# Reshaping a nanobody against plant pre-mRNA-splicing factor 38

The target is pre-mRNA-splicing factor 38 from green plants: MEIYGSNTTYNLENVLRQNILGSDYYRQTCTSLNNWSDIVDEIYENVDHVEPWMSGNARGASSAFCLLHRLFTLKLNPKQIKDMLDHRDSPYIRAVGFLYLRYVADPKTLWSWCALYVKDQEMFAPSGPEQKEVTMGDYVRDLLLSQVGCS

The starting nanobody, numbered sequentially along its chain: QVQLQESGGGLVQAGGSLRLSCTTSGFTPGTFVISWFRQAPGEEREFVGEISTFGSSTRYADSVKGRFTISRDNAKNTFYLQMNSLKTEDTAVYYCARHDGFFFAGYVPELYDPWGQGTQVTVSS

Predicted structure:
Amino acid sequence: MEIYGSNTTYNLENVLRQNILGSDYYRQTCTSLNNWSDIVDEIYENVDHVEPWMSGNARGASSAFCLLHRLFTLKLNPKQIKDMLDHRDSPYIRAVGFLYLRYVADPKTLWSWCALYVKDQEMFAPSGPEQKEVTMGDYVRDLLLSQVGCS
Amino acid sequence: QVQLQESGGGLVQAGGSLRLSCTTSGFTPGTFVISWFRQAPGEEREFVGEISTFGSSTRYADSVKGRFTISRDNAKNTFYLQMNSLKTEDTAVYYCARHDGFFFAGYVPELYDPWGQGTQVTVSS
């Protein structure tokens, strides 16, 4: 799938992108993951929130957004994206798939990708295990609104 | 323009409690984050905690977790920092700040605009 917008920044905010590229996790772990399957496995094993920044007093980009950046560099095909959105074992794999679309899908086609999911009832905590749960559908709907500039 | 103003600071004994308010003026629809920071003299600004209007989720710095609570008044554009079990090391100027976005902004001060003017909290032993 073609990257919409910038194929060098992947439309990430500059401060976030610099912190991803400078992090030890990205430079040591993410760069060693050579294909989509290895990245999906890393998400399954080690991602428990999908906020861009680490929680608490920790400074730095989250593991989710470091892995998301690695997925951008692979330029996923539609089947790979669809398999993430429909993943049966981890809502965090699904959420990273929706983030991929939110950042690099053409806005004209973004709703066609996501429309089937806006009523999805799977509960998860996008901000981490002790945080409020939301439905995947509500997460997707609000994620789409954040892209269309409803700020 | 959205503006923020803190209030409720003052002098309190160690072990005591205090509630700070952050009042927003100017209407902005959508999802945003309100964070509390603090700064002691000669120190860098420190992250205290944050609340997102998406799902009313909260996150806290480890140094205040379990003692401080961030909440929102449903009827008004006011956010609260409830501080319990106060310690002398909690003495600082406390700031609220706003990030317009879906995501938590965490300990990245550059992402917040506007900032309040600050309110002094002094915890005596």

Every structure and every effect on binding described here comes from computation, not experiment.

## Design 1: G55Y+L111V

Binder Gly55, in CDR2, makes a backbone hydrogen bond to target Lys132, while Leu111, in CDR3, rests against target Trp53. Relative to the parent sequence (the best so far), G55Y+L111V makes the predicted interaction far weaker. No reliable bound structure emerges to show which replacement is responsible.

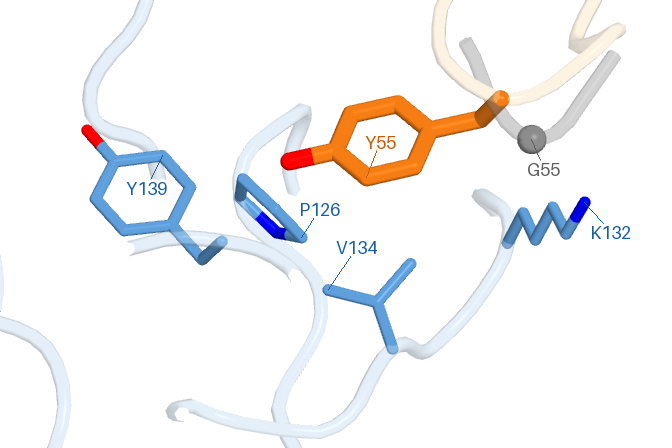
G55Y near target Lys132 and Val134, with the old residue gray, the new one orange and the target's residues blue. The close-ups each come from a single predicted structure, whose polar contacts are dashed; the text follows the consensus of the predictions, so the two can differ.

## Design 2: P29F+L111V

Binder Pro29, in CDR1, has no lasting target contact; Leu111 leans on target Trp53. Predicted binding by this variant trails far behind the parent sequence. Its placement is uncertain, so contacts cannot explain the loss.

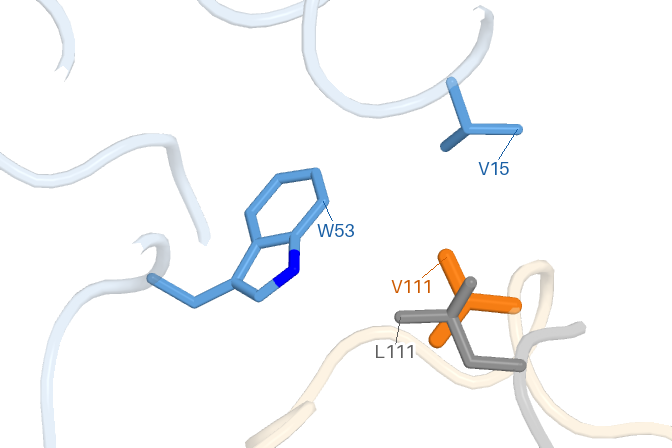
L111V beside target Val15 and Trp53.

## Design 3: F54M+F102L

Binder Phe54, in CDR2, touches target Val134 and Asp142. Phe102, in CDR3, lies against target Tyr139, Asp142, Leu143 and Ser146. My read on the prediction: probably a loss in affinity.

Binder Met54 keeps only target Asp142, and Leu102 meets target Ser146 and Val148. Binder Phe103 gains contacts, but Thr58 loses its hydrogen bond to target Gln131. Aromatic rings may cover this surface better, though the two effects cannot be separated.

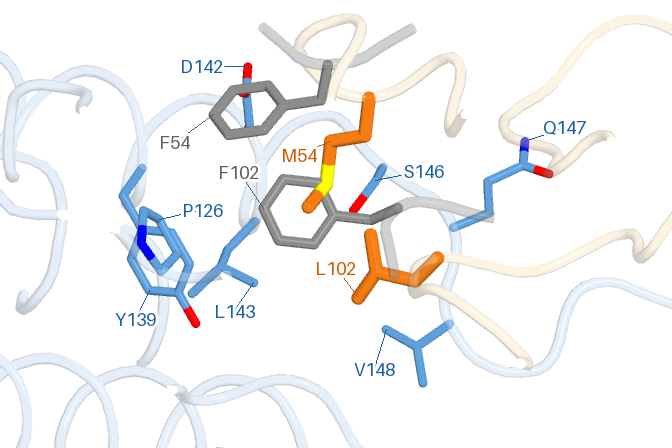
F54M+F102L near target Tyr139, Asp142, Ser146 and Val148.

## Design 4: A105I+V108M

In CDR3, Ala105 grazes target Trp53 and Val108 sits against it. In silico, A105I+V108M should lower affinity sharply. No dependable binding mode appears, so crowding by the larger side chains is only a guess.

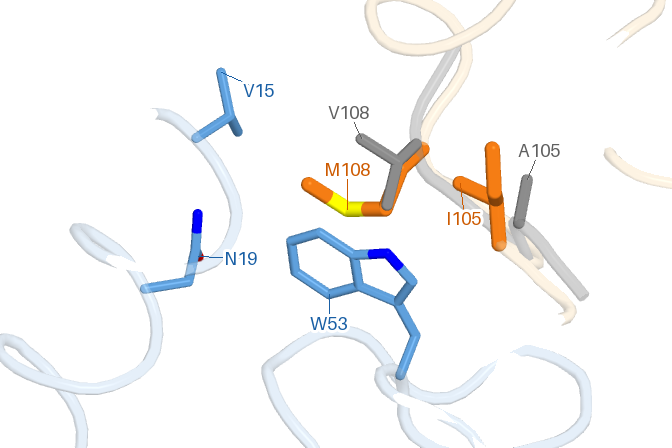
A105I+V108M around target Val15, Asn19 and Trp53.

## Design 5: F54V+F102L+F103P

Binder Phe54 and Phe102 share target Asp142, while Phe103, in CDR3, nestles among target Pro52, Phe65 and Leu99. This trio greatly weakens predicted affinity, relative to the parent sequence. The complex is unresolved, plausibly because removing three rings strips away much of the binder's hydrophobic contact surface.

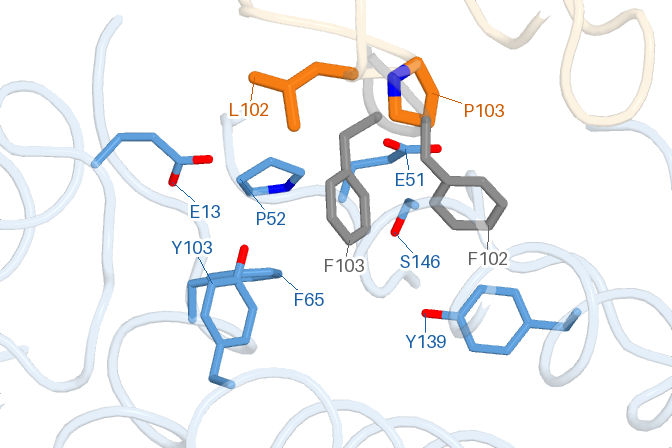
F102L+F103P overlaid on the parent's pose, near target Pro52, Phe65 and Tyr139.

## Design 6: F102L+Y107G

Binder Phe102 covers the target helix around Leu143. Tyr107, in CDR3, lies along target Arg59 and hydrogen-bonds to it. Relative to the parent sequence, F102L+Y107G makes the modelled interaction much weaker. No clear pose results; lost aromatic packing and a floppier loop are both possible causes.

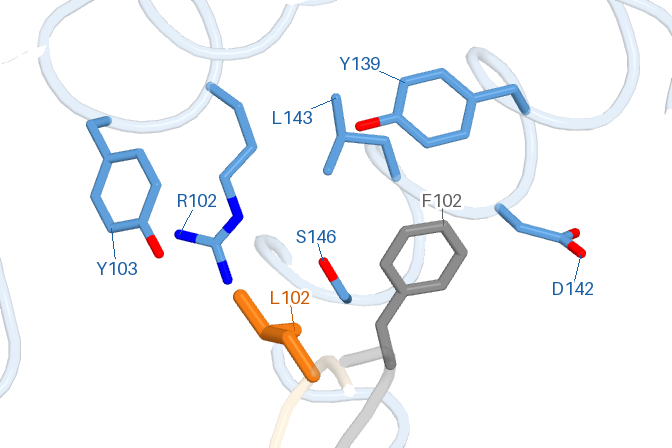
F102L overlaid on the parent's pose, near target Tyr139 and Leu143.

## Design 7: P29S+F102L+Y107G

This design again replaces the rings touching target Leu143 and Arg59, and also changes binder Pro29, which has no steady partner. Its predicted binding falls far short of the parent sequence. The pose remains uncertain, and Ser29 offers no evident rescue.

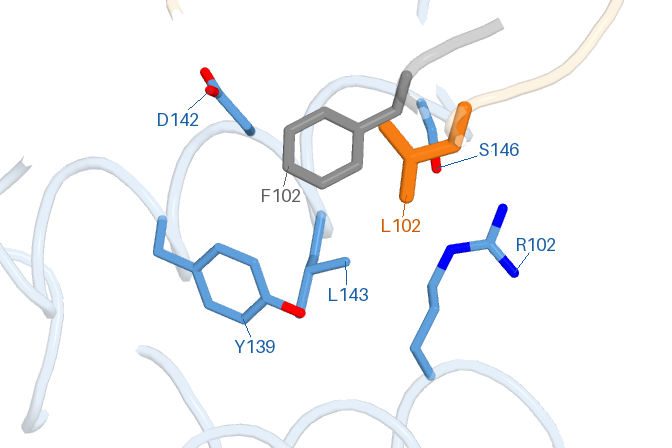
F102L beside target Tyr139, Asp142 and Leu143.

## Design 8: F103S+V108P

Binder Phe103 contacts target Pro52, Phe65 and Leu99, and binder Val108 contacts target Trp53. I read this prediction as a probable large loss in affinity. There is no trustworthy structure, but small, polar serine seems ill suited to a hydrophobic patch, and proline may distort the loop.

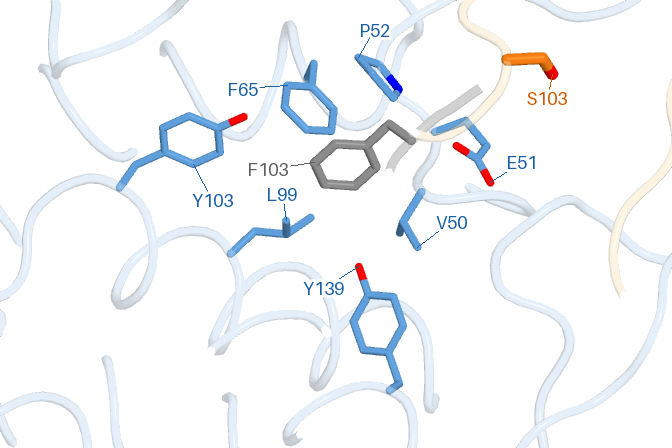
F103S overlaid on the parent's pose, among target Pro52, Phe65 and Leu99.

## Design 9: S52K+A105G+V108I

Ser52, in CDR2, has no consistent target contact. Binder Ala105 brushes target Trp53, and binder Val108 presses against it. Together, these replacements improve predicted affinity, and all three enter the parent sequence.

Binder Lys52 forms a salt bridge with target Glu51 and a hydrogen bond to target Ser127, while Gly105 and Ile108 keep their predecessors' contacts. Binder Asp62 and Tyr107 gain hydrogen bonds to the backbones of target Asn57 and Gly60, respectively. A long, positive side chain reaching an acidic one is an appealing explanation, but S52K is not tested alone.

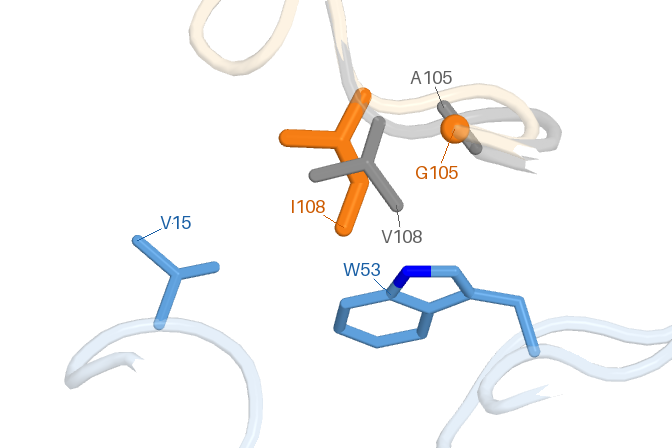
A105G+V108I beside target Val15 and Trp53.

## Design 10: P29F+L111V

The pair from design 2 returns on the new parent sequence, where binder Pro29 still lacks a stable contact and Leu111 rests on target Trp53. In silico, it should raise affinity, and both replacements are carried forward.

Binder Phe29 finds no steady partner and Val111 only skims target Glu13, so the contacts do not explain the gain. The reversal from design 2 shows how much the surrounding sequence can matter.

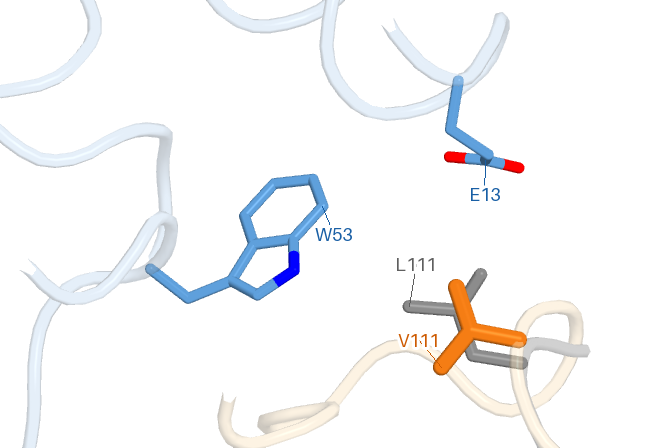
L111V near target Glu13 and Trp53.

## Design 11: G55Y+H99Y

Binder Gly55 now only grazes target Lys132, and His99, in CDR3, has no persistent contact. Relative to the parent sequence, G55Y+H99Y makes the computed interaction far weaker.

Yet binder Tyr55 packs against target Val134 and Asp142, with hydrogen bonds to target Lys132 and Asp142. Binder Tyr99 gains no steady partner. These contacts do not account for the loss; an indirect effect on CDR3 shape is possible.

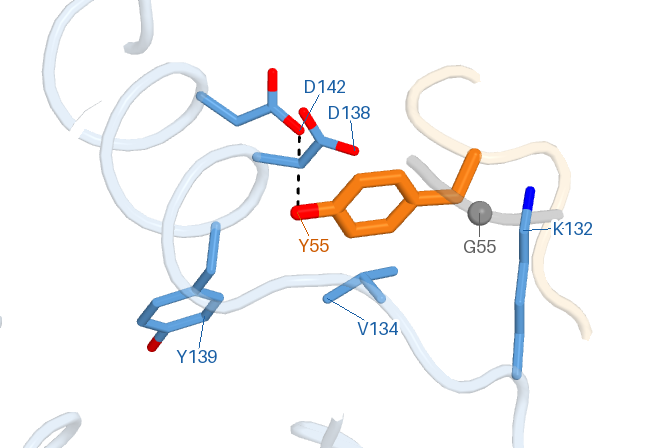
G55Y among target Lys132, Val134 and Asp142.

## Design 12: G30S+F103L

Gly30, in CDR1, lightly touches target Leu145 and Ser146. Binder Phe103 now contacts target Pro52, Phe65, Leu99, Tyr103 and Val148. Predicted binding by this variant lags far behind the parent sequence.

Binder Leu103 retains only target Pro52 and Phe65, and binder Ser30 holds no contact. The pose shifts, costing binder Thr58 and Arg59 hydrogen bonds despite new packing elsewhere. Leucine may be too small for this patch, although G30S could contribute.

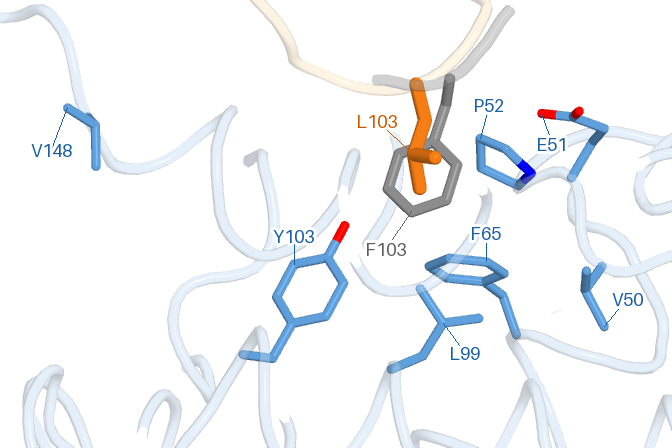
F103L among target Pro52, Phe65, Leu99 and Tyr103.

## Design 13: Y107G+V111L

Binder Tyr107 lies along target Arg59 and hydrogen-bonds to the backbone of target Gly60; binder Val111 skims target Glu13. My read on the computed result: probably a large drop in affinity.

Binder Leu111 regains target Trp53, but Gly107 offers only a backbone hydrogen bond to target Arg59. The binder's own Arg59 loses its hold on target His49, Glu51 and Trp53, bonding to target Gly56 instead. The missing ring is a likely culprit, consistent with designs 6 and 7.

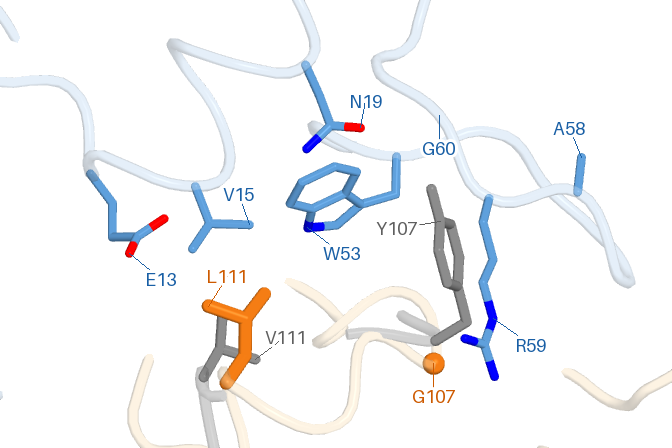
Y107G+V111L near target Trp53, Arg59 and Gly60.

## Design 14: G55Y+S56D

In CDR2, Gly55 brushes target Lys132 and Ser56 has no regular partner. G55Y+S56D improves predicted affinity, and both replacements join the parent sequence.

Binder Tyr55 again makes a backbone hydrogen bond to target Lys132 and covers Val134, but now packs against and hydrogen-bonds to target Asp138. Binder Asp56 just reaches target Lys132, perhaps adding charge attraction. The contrast with design 11 could reflect adding S56D, keeping binder His99, or both.

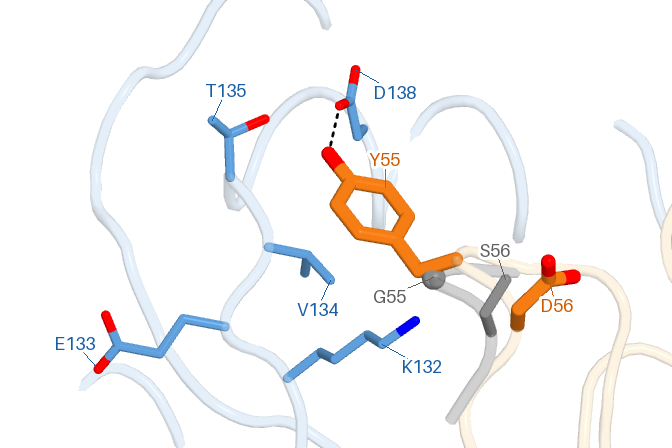
G55Y+S56D beside target Lys132, Val134 and Asp138.

## Design 15: F102W+Y107L

Binder Phe102 touches target Tyr139, Asp142, Leu143 and Ser146, with a backbone hydrogen bond to target Gln147. Binder Tyr107 engages target Trp53, Arg59 and Gly60. In silico, F102W+Y107L should lower affinity greatly.

Binder Trp102 trades target Tyr139, Asp142 and Gln147 for target Arg102 and Tyr103. Binder Leu107 touches target Asn57 and Arg59 but loses the hydrogen bond to Gly60. Binder Thr31 and Arg59 also lose contacts. Tryptophan may be too bulky, and leucine lacks tyrosine's ring and hydroxyl; either could matter.

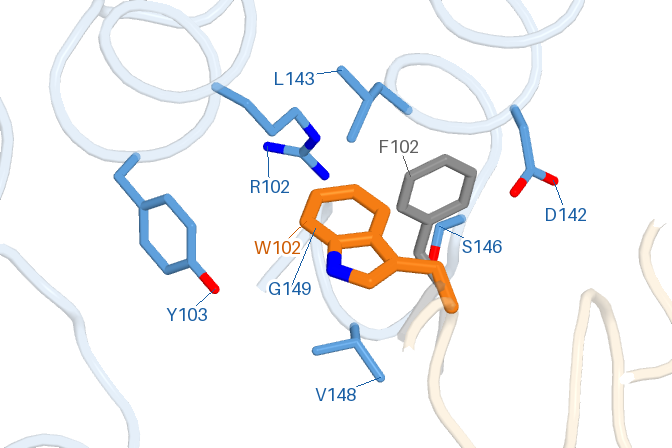
F102W near target Arg102, Tyr103, Leu143 and Ser146.

## What this target wants

The best is design 14, carrying P29F+S52K+G55Y+S56D+A105G+V108I+L111V. It has a confidently modelled interface and is predicted to bind far better than the start.

Its sequence: QVQLQESGGGLVQAGGSLRLSCTTSGFTFGTFVISWFRQAPGEEREFVGEIKTFYDSTRYADSVKGRFTISRDNAKNTFYLQMNSLKTEDTAVYYCARHDGFFFGGYIPEVYDPWGQGTQVTVSS

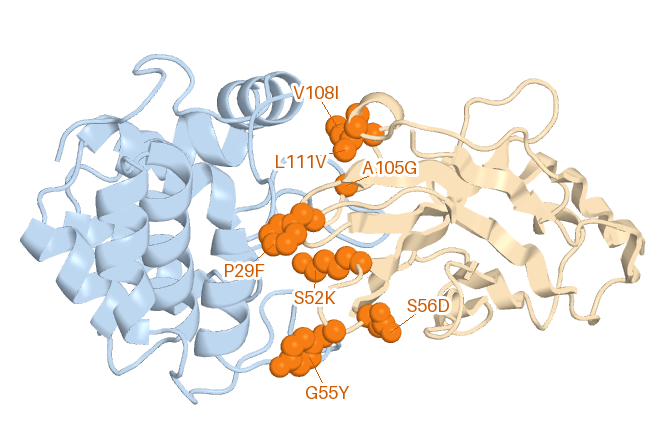
The final complex, with the target pale blue, the binder pale orange and the changed side chains as orange spheres.

The predictions favor an aromatic core on the binder: Phe103 in the hydrophobic patch around target Phe65 and Leu99, Phe54 and Phe102 along the helix bearing target Asp142, and Tyr107 against target Trp53 and Arg59. Beside it, aliphatic Ile108 covers target Val15 and Trp53, and binder Phe104 contacts target Glu51.

Around that core, they favor complementary polar groups: positive Lys52 facing target Glu51, and Tyr55, accompanied by Asp56, bonding to target Asp138. Binder Thr31, Thr58, Arg59 and Asp62 supply further hydrogen bonds, though alternatives there are untested.

The predictions argue against disturbing binder Phe54, Phe102, Phe103 or Tyr107, since every design replacing any of them fares worse, albeit always alongside other changes. Gains come from combinations at lightly engaged positions, and replacements at binder positions 29, 55 and 111 need rechecking whenever the surrounding sequence changes.